# Mutating a minibinder against a Marinobacter DUF3455 domain-containing protein

The target was a DUF3455 domain-containing protein from Marinobacter.

Target sequence: MKKMPIFAGLTCALALSGCSTLDNMMSDGFSQSELPAAIQVPAGNSVAMIGTVENGNVAWVCAQQDNGRYDWKFAGPSANLMDASGEQLGSYYGPPATWESVDGSKVTGKQLATAPAGEGNIPMQLVKANPAMGQGAMSGVTYIQRINLNGGKAPAGGCTAMAEGRRYISGYTADYVFWKAM

Starting binder sequence: EEELSEEEFERLFERFERFMRRIGRRIYEERRRGRFSYREYERLLDEFFEEVDLEELRFFIEQMRDEDDEYEGYSSDDLLIMYFESYERLFFRR

All structures and binding outcomes described here were predicted by computation, and none was measured in an assay.

## Step 1: Y71R

The starting design served as the template, the best binder so far. Its loop residue Tyr71 lay against target Phe74 and Pro95. With Y71R in place, the binder was predicted to underperform the template, and the mutation was discarded.

The variant could not be placed reliably on the target. A flexible, charged arginine was probably a poor substitute for an aromatic ring on this nonpolar patch.

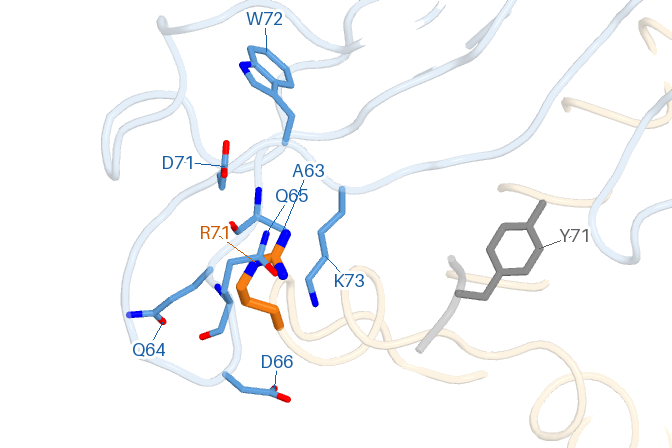
Y71R overlaid on the template's pose near target Asp71, Trp72 and Lys73, with the old side chain gray, the new one orange and target residues blue. Each close-up shows one of several predicted models, with close polar atoms joined by dashes; the description keeps to bonds found in a majority of the models.

## Step 2: E67Q

Binder Glu67, in helix 3, formed a backbone-to-backbone hydrogen bond with target Gln111. Taken on its own, E67Q appeared to favor binding in the model, and the variant became the template.

Glutamine preserved that bond, and binder Phe9 gained contact with target Pro96. Removing a charge from the binder's acidic stretch, Asp66 to Glu70, may have eased repulsion within the chain.

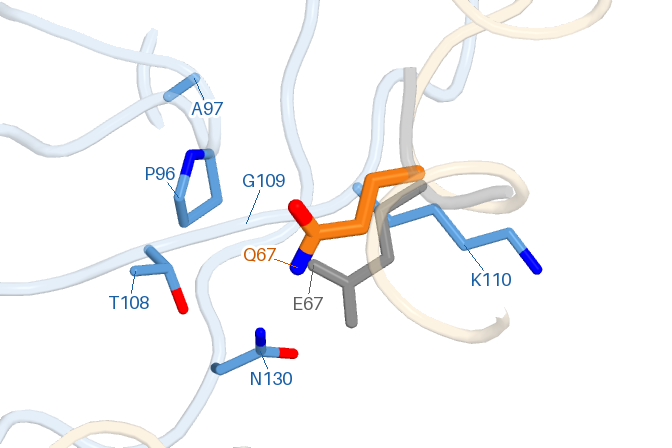
E67Q beside target Thr108, Gly109 and Lys110.

## Step 3: G73D

Binder Gly73, in the loop before helix 4, had no stable contact with the target in this template. On this prediction, G73D would make binding weaker, so glycine stayed.

The aspartate only grazed target Lys73. The loop may have depended on glycine's backbone freedom, or the new charge may have been repelled by nearby target Asp66.

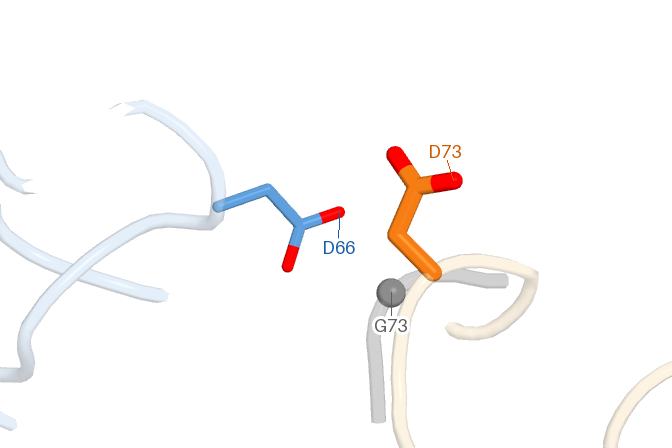
G73D near target Asp66.

## Step 4: F9L and R21L

Both mutations fell in helix 1. Binder Phe9 rested on target Pro96, while binder Arg21 hydrogen-bonded to target Tyr93 and formed a salt bridge with Glu100, despite lying near the like-charged Lys106. The pair greatly weakened predicted affinity and was dropped.

No dependable binding mode emerged. Leucine could offer neither the flat ring of phenylalanine nor the polar interactions of arginine, and either loss might have been responsible.

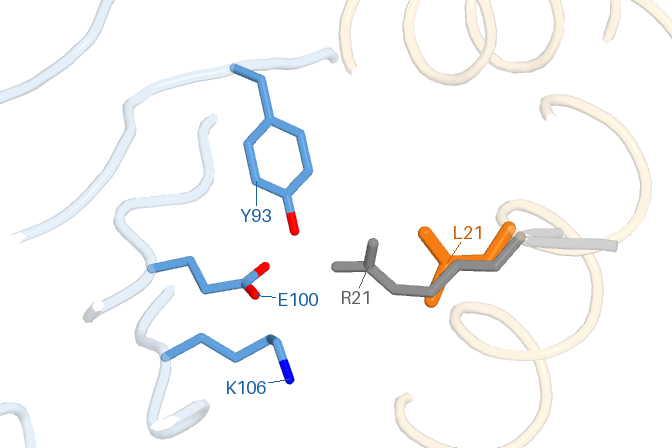
R21L overlaid on the template's pose, with target Tyr93, Glu100 and Lys106.

## Step 5: E10R and F84I

Binder Glu10, in helix 1, touched target Pro131 and Met133, whereas Phe84, in helix 4, made no lasting contact with the target. With E10R and F84I in place, the binder was predicted to outperform the template by a wide margin, and both were carried forward.

Arg10 met the same target residues, and Ile84 likewise stayed out of the interface, so the contacts did not explain the gain. Better charge balance on the acidic start of helix 1 or better packing within the binder might have contributed, but neither mutation was tested alone.

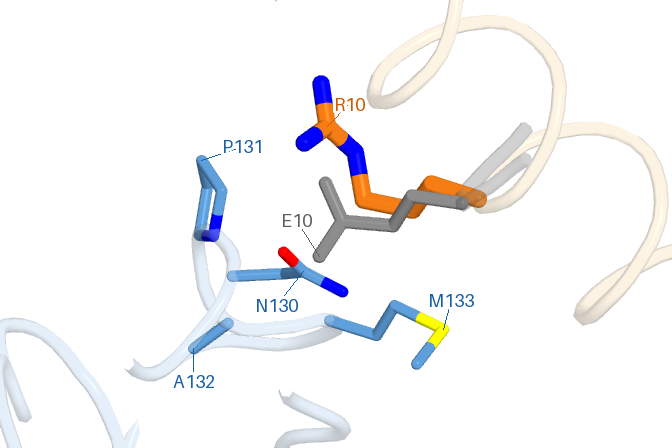
E10R beside target Pro131 and Met133.

## Step 6: Y83L

Binder Tyr83, in helix 4, packed against target Pro96. Taken on its own, Y83L appeared to disfavor binding strongly in the model and was rejected.

Leu83 merely brushed target Pro95 and Pro96, although binder Glu6 picked up contact with target Pro131. Aromatic rings stack well against proline, and leucine probably lacked the reach and flat face to do the same.

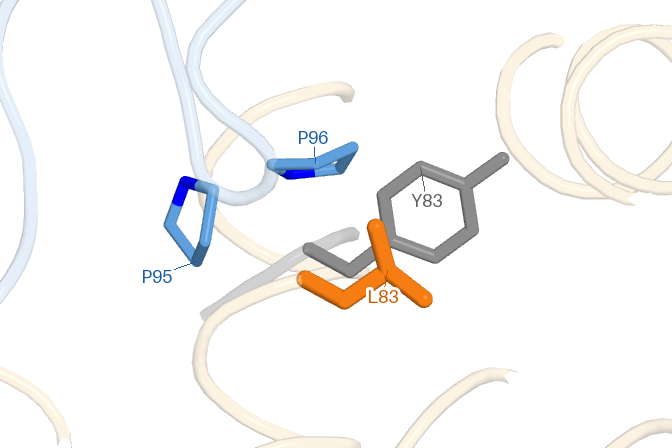
Y83L beside target Pro95 and Pro96.

## Step 7: F13M and Y83D

Binder Phe13, in helix 1, nestled among target Pro96, Thr98, Lys106, Thr108 and Met133, and binder Tyr83 also touched Pro96. On this prediction, F13M with Y83D would make binding much weaker, and the template was unchanged.

The model found no convincing arrangement for the complex. Removing both rings from Pro96 while introducing a charge there was probably costly, though the individual effects could not be separated.

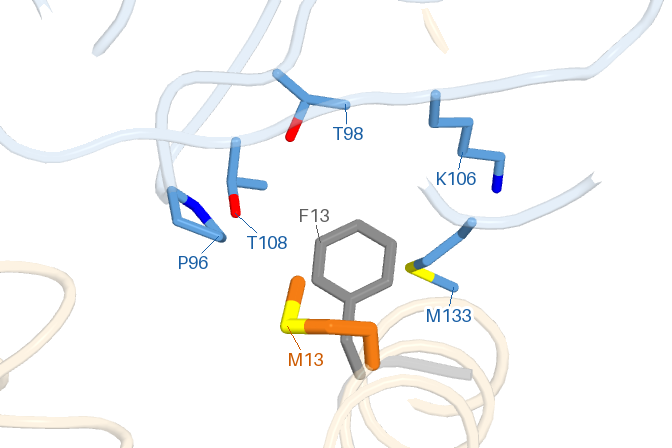
F13M among target Pro96, Thr98, Lys106, Thr108 and Met133.

## Step 8: D68N and Y87W

Binder Asp68, in the loop, touched target Gln111 and hydrogen-bonded to Gln125. Binder Tyr87, in helix 4, lay against target Tyr93. Together, D68N and Y87W sharply lowered predicted affinity, and neither was kept.

Asn68 made only glancing contact with target Ala97, Gln111 and Gln125, and Trp87 had no steady partner. Binder Ser86 and Leu90 also lost touch with target Gly94 and Tyr93, respectively. Binder Phe60 reached target Pro96 and binder Glu70 formed a salt bridge with target Arg146, evidently without compensating. The bulkier tryptophan may have unseated helix 4, but the lost hydrogen bond could also have mattered.

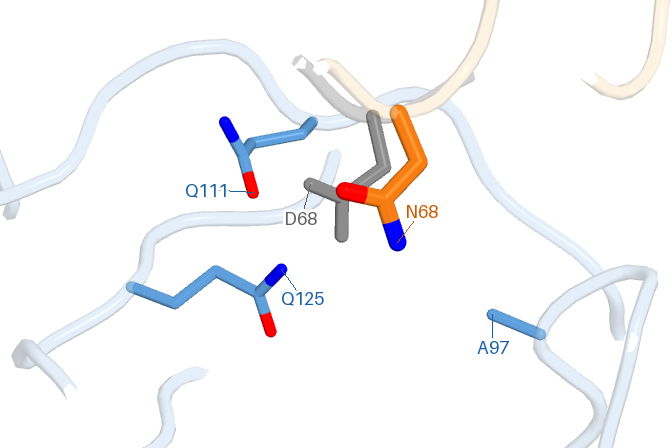
D68N near target Ala97, Gln111 and Gln125.

## Step 9: F13L

Binder Phe13 spanned the target surface from Pro96 and Thr98 to Lys106, Thr108 and Met133. With F13L in place, the binder was predicted to fall far short of the template, so phenylalanine remained.

Leu13 retained only target Thr108 and Met133. Binder Phe9 also came away from target Pro96 and Thr108, while binder Gln67 gained target Lys110. Hydrophobicity alone seemed insufficient here, and the broad ring probably helped seat helix 1.

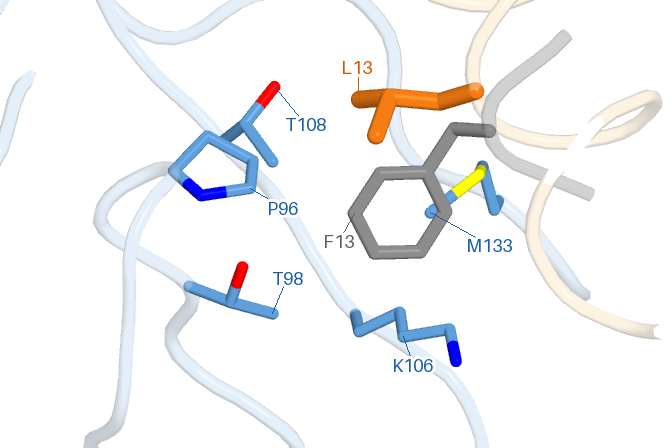
F13L with target Pro96, Thr98, Lys106, Thr108 and Met133.

## Step 10: S86L

Binder Ser86, in helix 4, sat against target Gly94. Taken on its own, S86L appeared to disfavor binding in the model and was not adopted.

Leu86 touched target Tyr93 as well as Gly94, but the binder shifted. Its Phe9 and Phe13 both left target Pro96, with Phe9 moving from target Thr108 toward Asn130 and Pro131. Glycine lets a helix approach closely, and the larger side chain probably acted as a wedge.

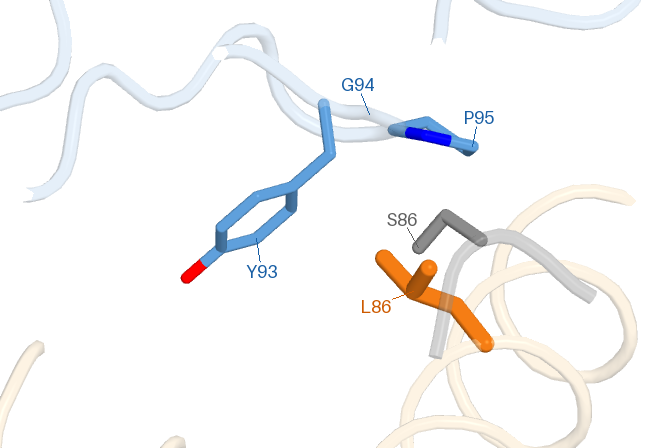
S86L beside target Tyr93, Gly94 and Pro95.

## Step 11: M64F and S86A

Binder Met64, in helix 3, covered target Pro95 and Pro96, and binder Ser86 adjoined target Gly94. On this prediction, M64F with S86A would make binding far weaker, and both were set aside.

Phe64 kept Pro96 but lost Pro95, while Ala86 still touched Gly94. A rigid ring may have followed the prolines less well than flexible methionine, or the serine hydroxyl may have been missed.

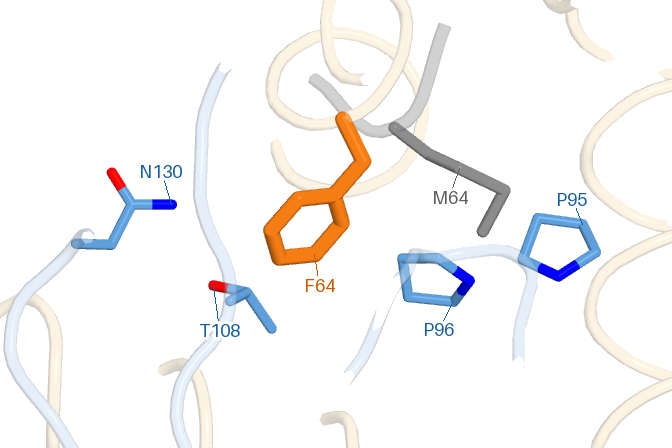
M64F near target Pro95, Pro96, Thr108 and Asn130.

## Step 12: E17Q

Binder Glu17, in helix 1, lay against target Lys106 and formed a salt bridge with it, while also sitting near the like-charged target Glu100. E17Q greatly weakened predicted affinity and was discarded.

Gln17 hydrogen-bonded to target Tyr93 instead, and binder Phe9 lost target Pro96 and Thr108. The attraction to Lys106 had apparently been worth more than any repulsion from Glu100.

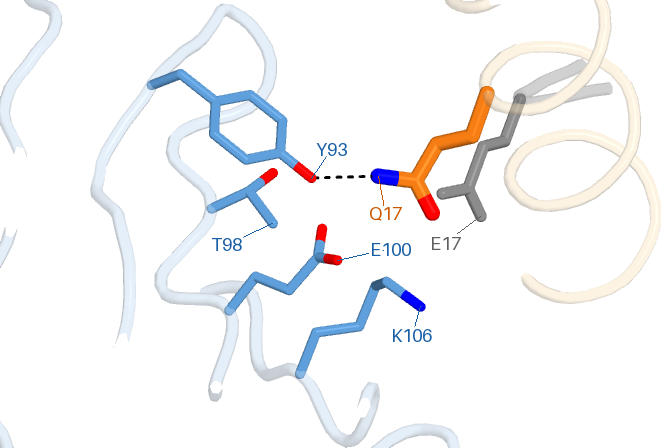
E17Q with target Tyr93, Thr98, Glu100 and Lys106.

## Step 13: M64L and Q67L

In helix 3, binder Met64 contacted target Pro95 and Pro96, while binder Gln67 touched target Gly109 and shared a backbone hydrogen bond with Gln111. With M64L and Q67L in place, the binder was predicted to underperform the template badly, and the pair was dropped.

The variant's position on the target was uncertain. Branched leucine may have fitted the prolines poorly at position 64, or position 67 may have needed a polar side chain.

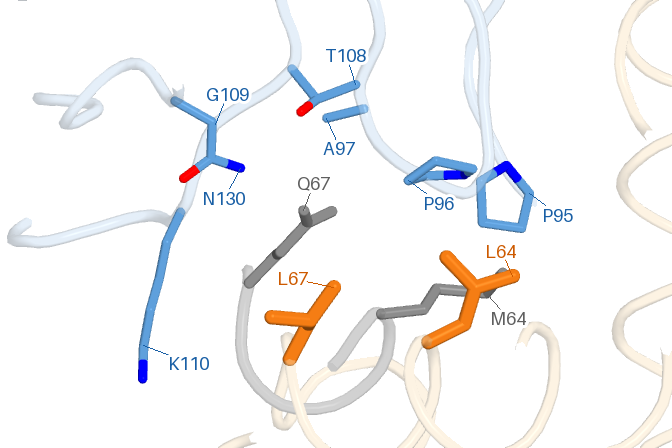
M64L and Q67L near target Pro95, Pro96, Gly109 and Lys110.

## Step 14: M82L

Binder Met82, in helix 4, packed against target Ala75 and Pro95. Taken on its own, M82L appeared to favor binding in the model, and the variant became the template.

Leu82 kept both partners. Binder Leu79 now reached target Pro95 and binder Tyr74 reached target Val61, although binder Phe9 lost target Thr108. The more compact leucine may have let helix 4 and the preceding loop settle closer.

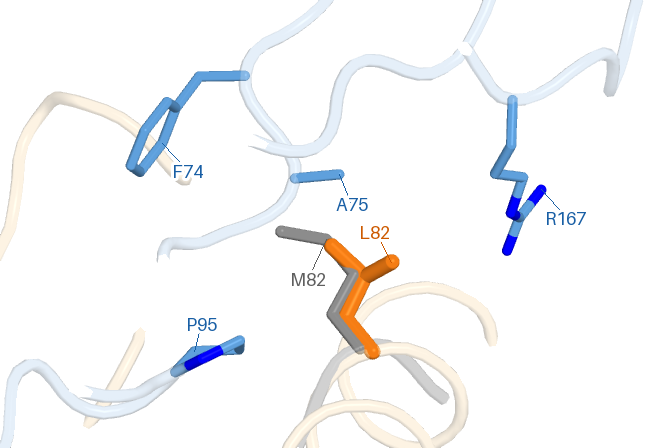
M82L with target Phe74, Ala75, Pro95 and Arg167.

## Step 15: F13M and Y87W

In this template, binder Phe13 contacted target Pro96, Lys106, Thr108 and Met133, and binder Tyr87 rested on target Tyr93. On this prediction, F13M with Y87W would make binding weaker, and neither was retained.

Met13 covered much the same surface, exchanging Lys106 for Thr98, but Trp87 again found no stable partner. The binder shifted, forming new contacts that included a salt bridge from its Glu6 to target Lys128. Meanwhile, its Arg21 lost the salt bridge to target Glu100, and the Tyr74 and Leu79 contacts gained in step 14 disappeared. Either mutation could have caused the movement.

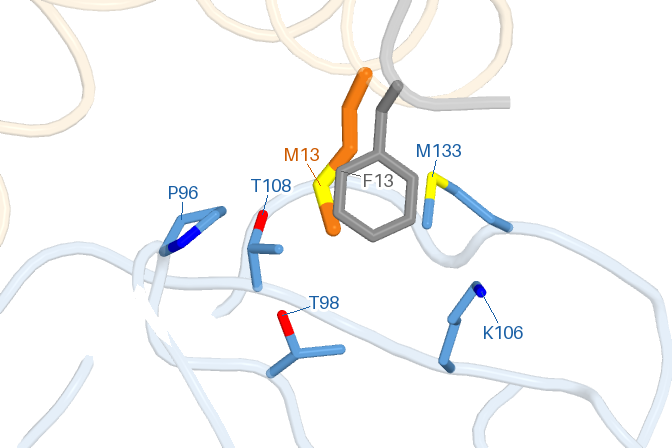
F13M beside target Pro96, Thr98, Lys106, Thr108 and Met133.

## The final design and what the target favored

The best design came from step 14 and carried E10R, E67Q, M82L and F84I. It was predicted to bind far better than the starting design, with a confidently modelled interface.

Final binder sequence: EEELSEEEFRRLFERFERFMRRIGRRIYEERRRGRFSYREYERLLDEFFEEVDLEELRFFIEQMRDQDDEYEGYSSDDLLILYIESYERLFFRR

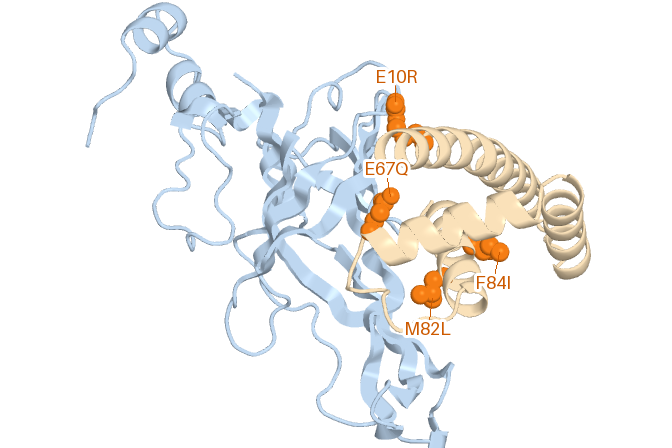
The final complex, with the target pale blue, the binder pale orange and side chains that differ from the start as orange spheres.

The predictions favored close nonpolar packing around target Pro95 and Pro96. Aromatic rings at binder positions 13, 71 and 83 each fared better than the single replacements tried, and leucine was preferred to methionine at 82. Binder Phe9 and Met64 also covered the prolines, and Tyr87 lay on target Tyr93, though these were mutated only in pairs.

Among polar residues, the predictions favored an acid at binder position 17 facing target Lys106, and neutral glutamine over glutamate at 67. Salt bridges from binder Arg21 to target Glu100 and from binder Glu85 to target Arg167 persisted in the final model. Arg10 and Ile84 were supported only as a pair.

Small residues suited binder positions 73 and 86, where, in the final model, Gly73 hydrogen-bonded through its backbone to target Lys73 and Ser86 bonded to the backbone of target Pro95. The predictions argued against trading interface rings for leucine or charged residues, neutralizing Glu17, putting aspartate at 73 and adding bulk opposite target Gly94.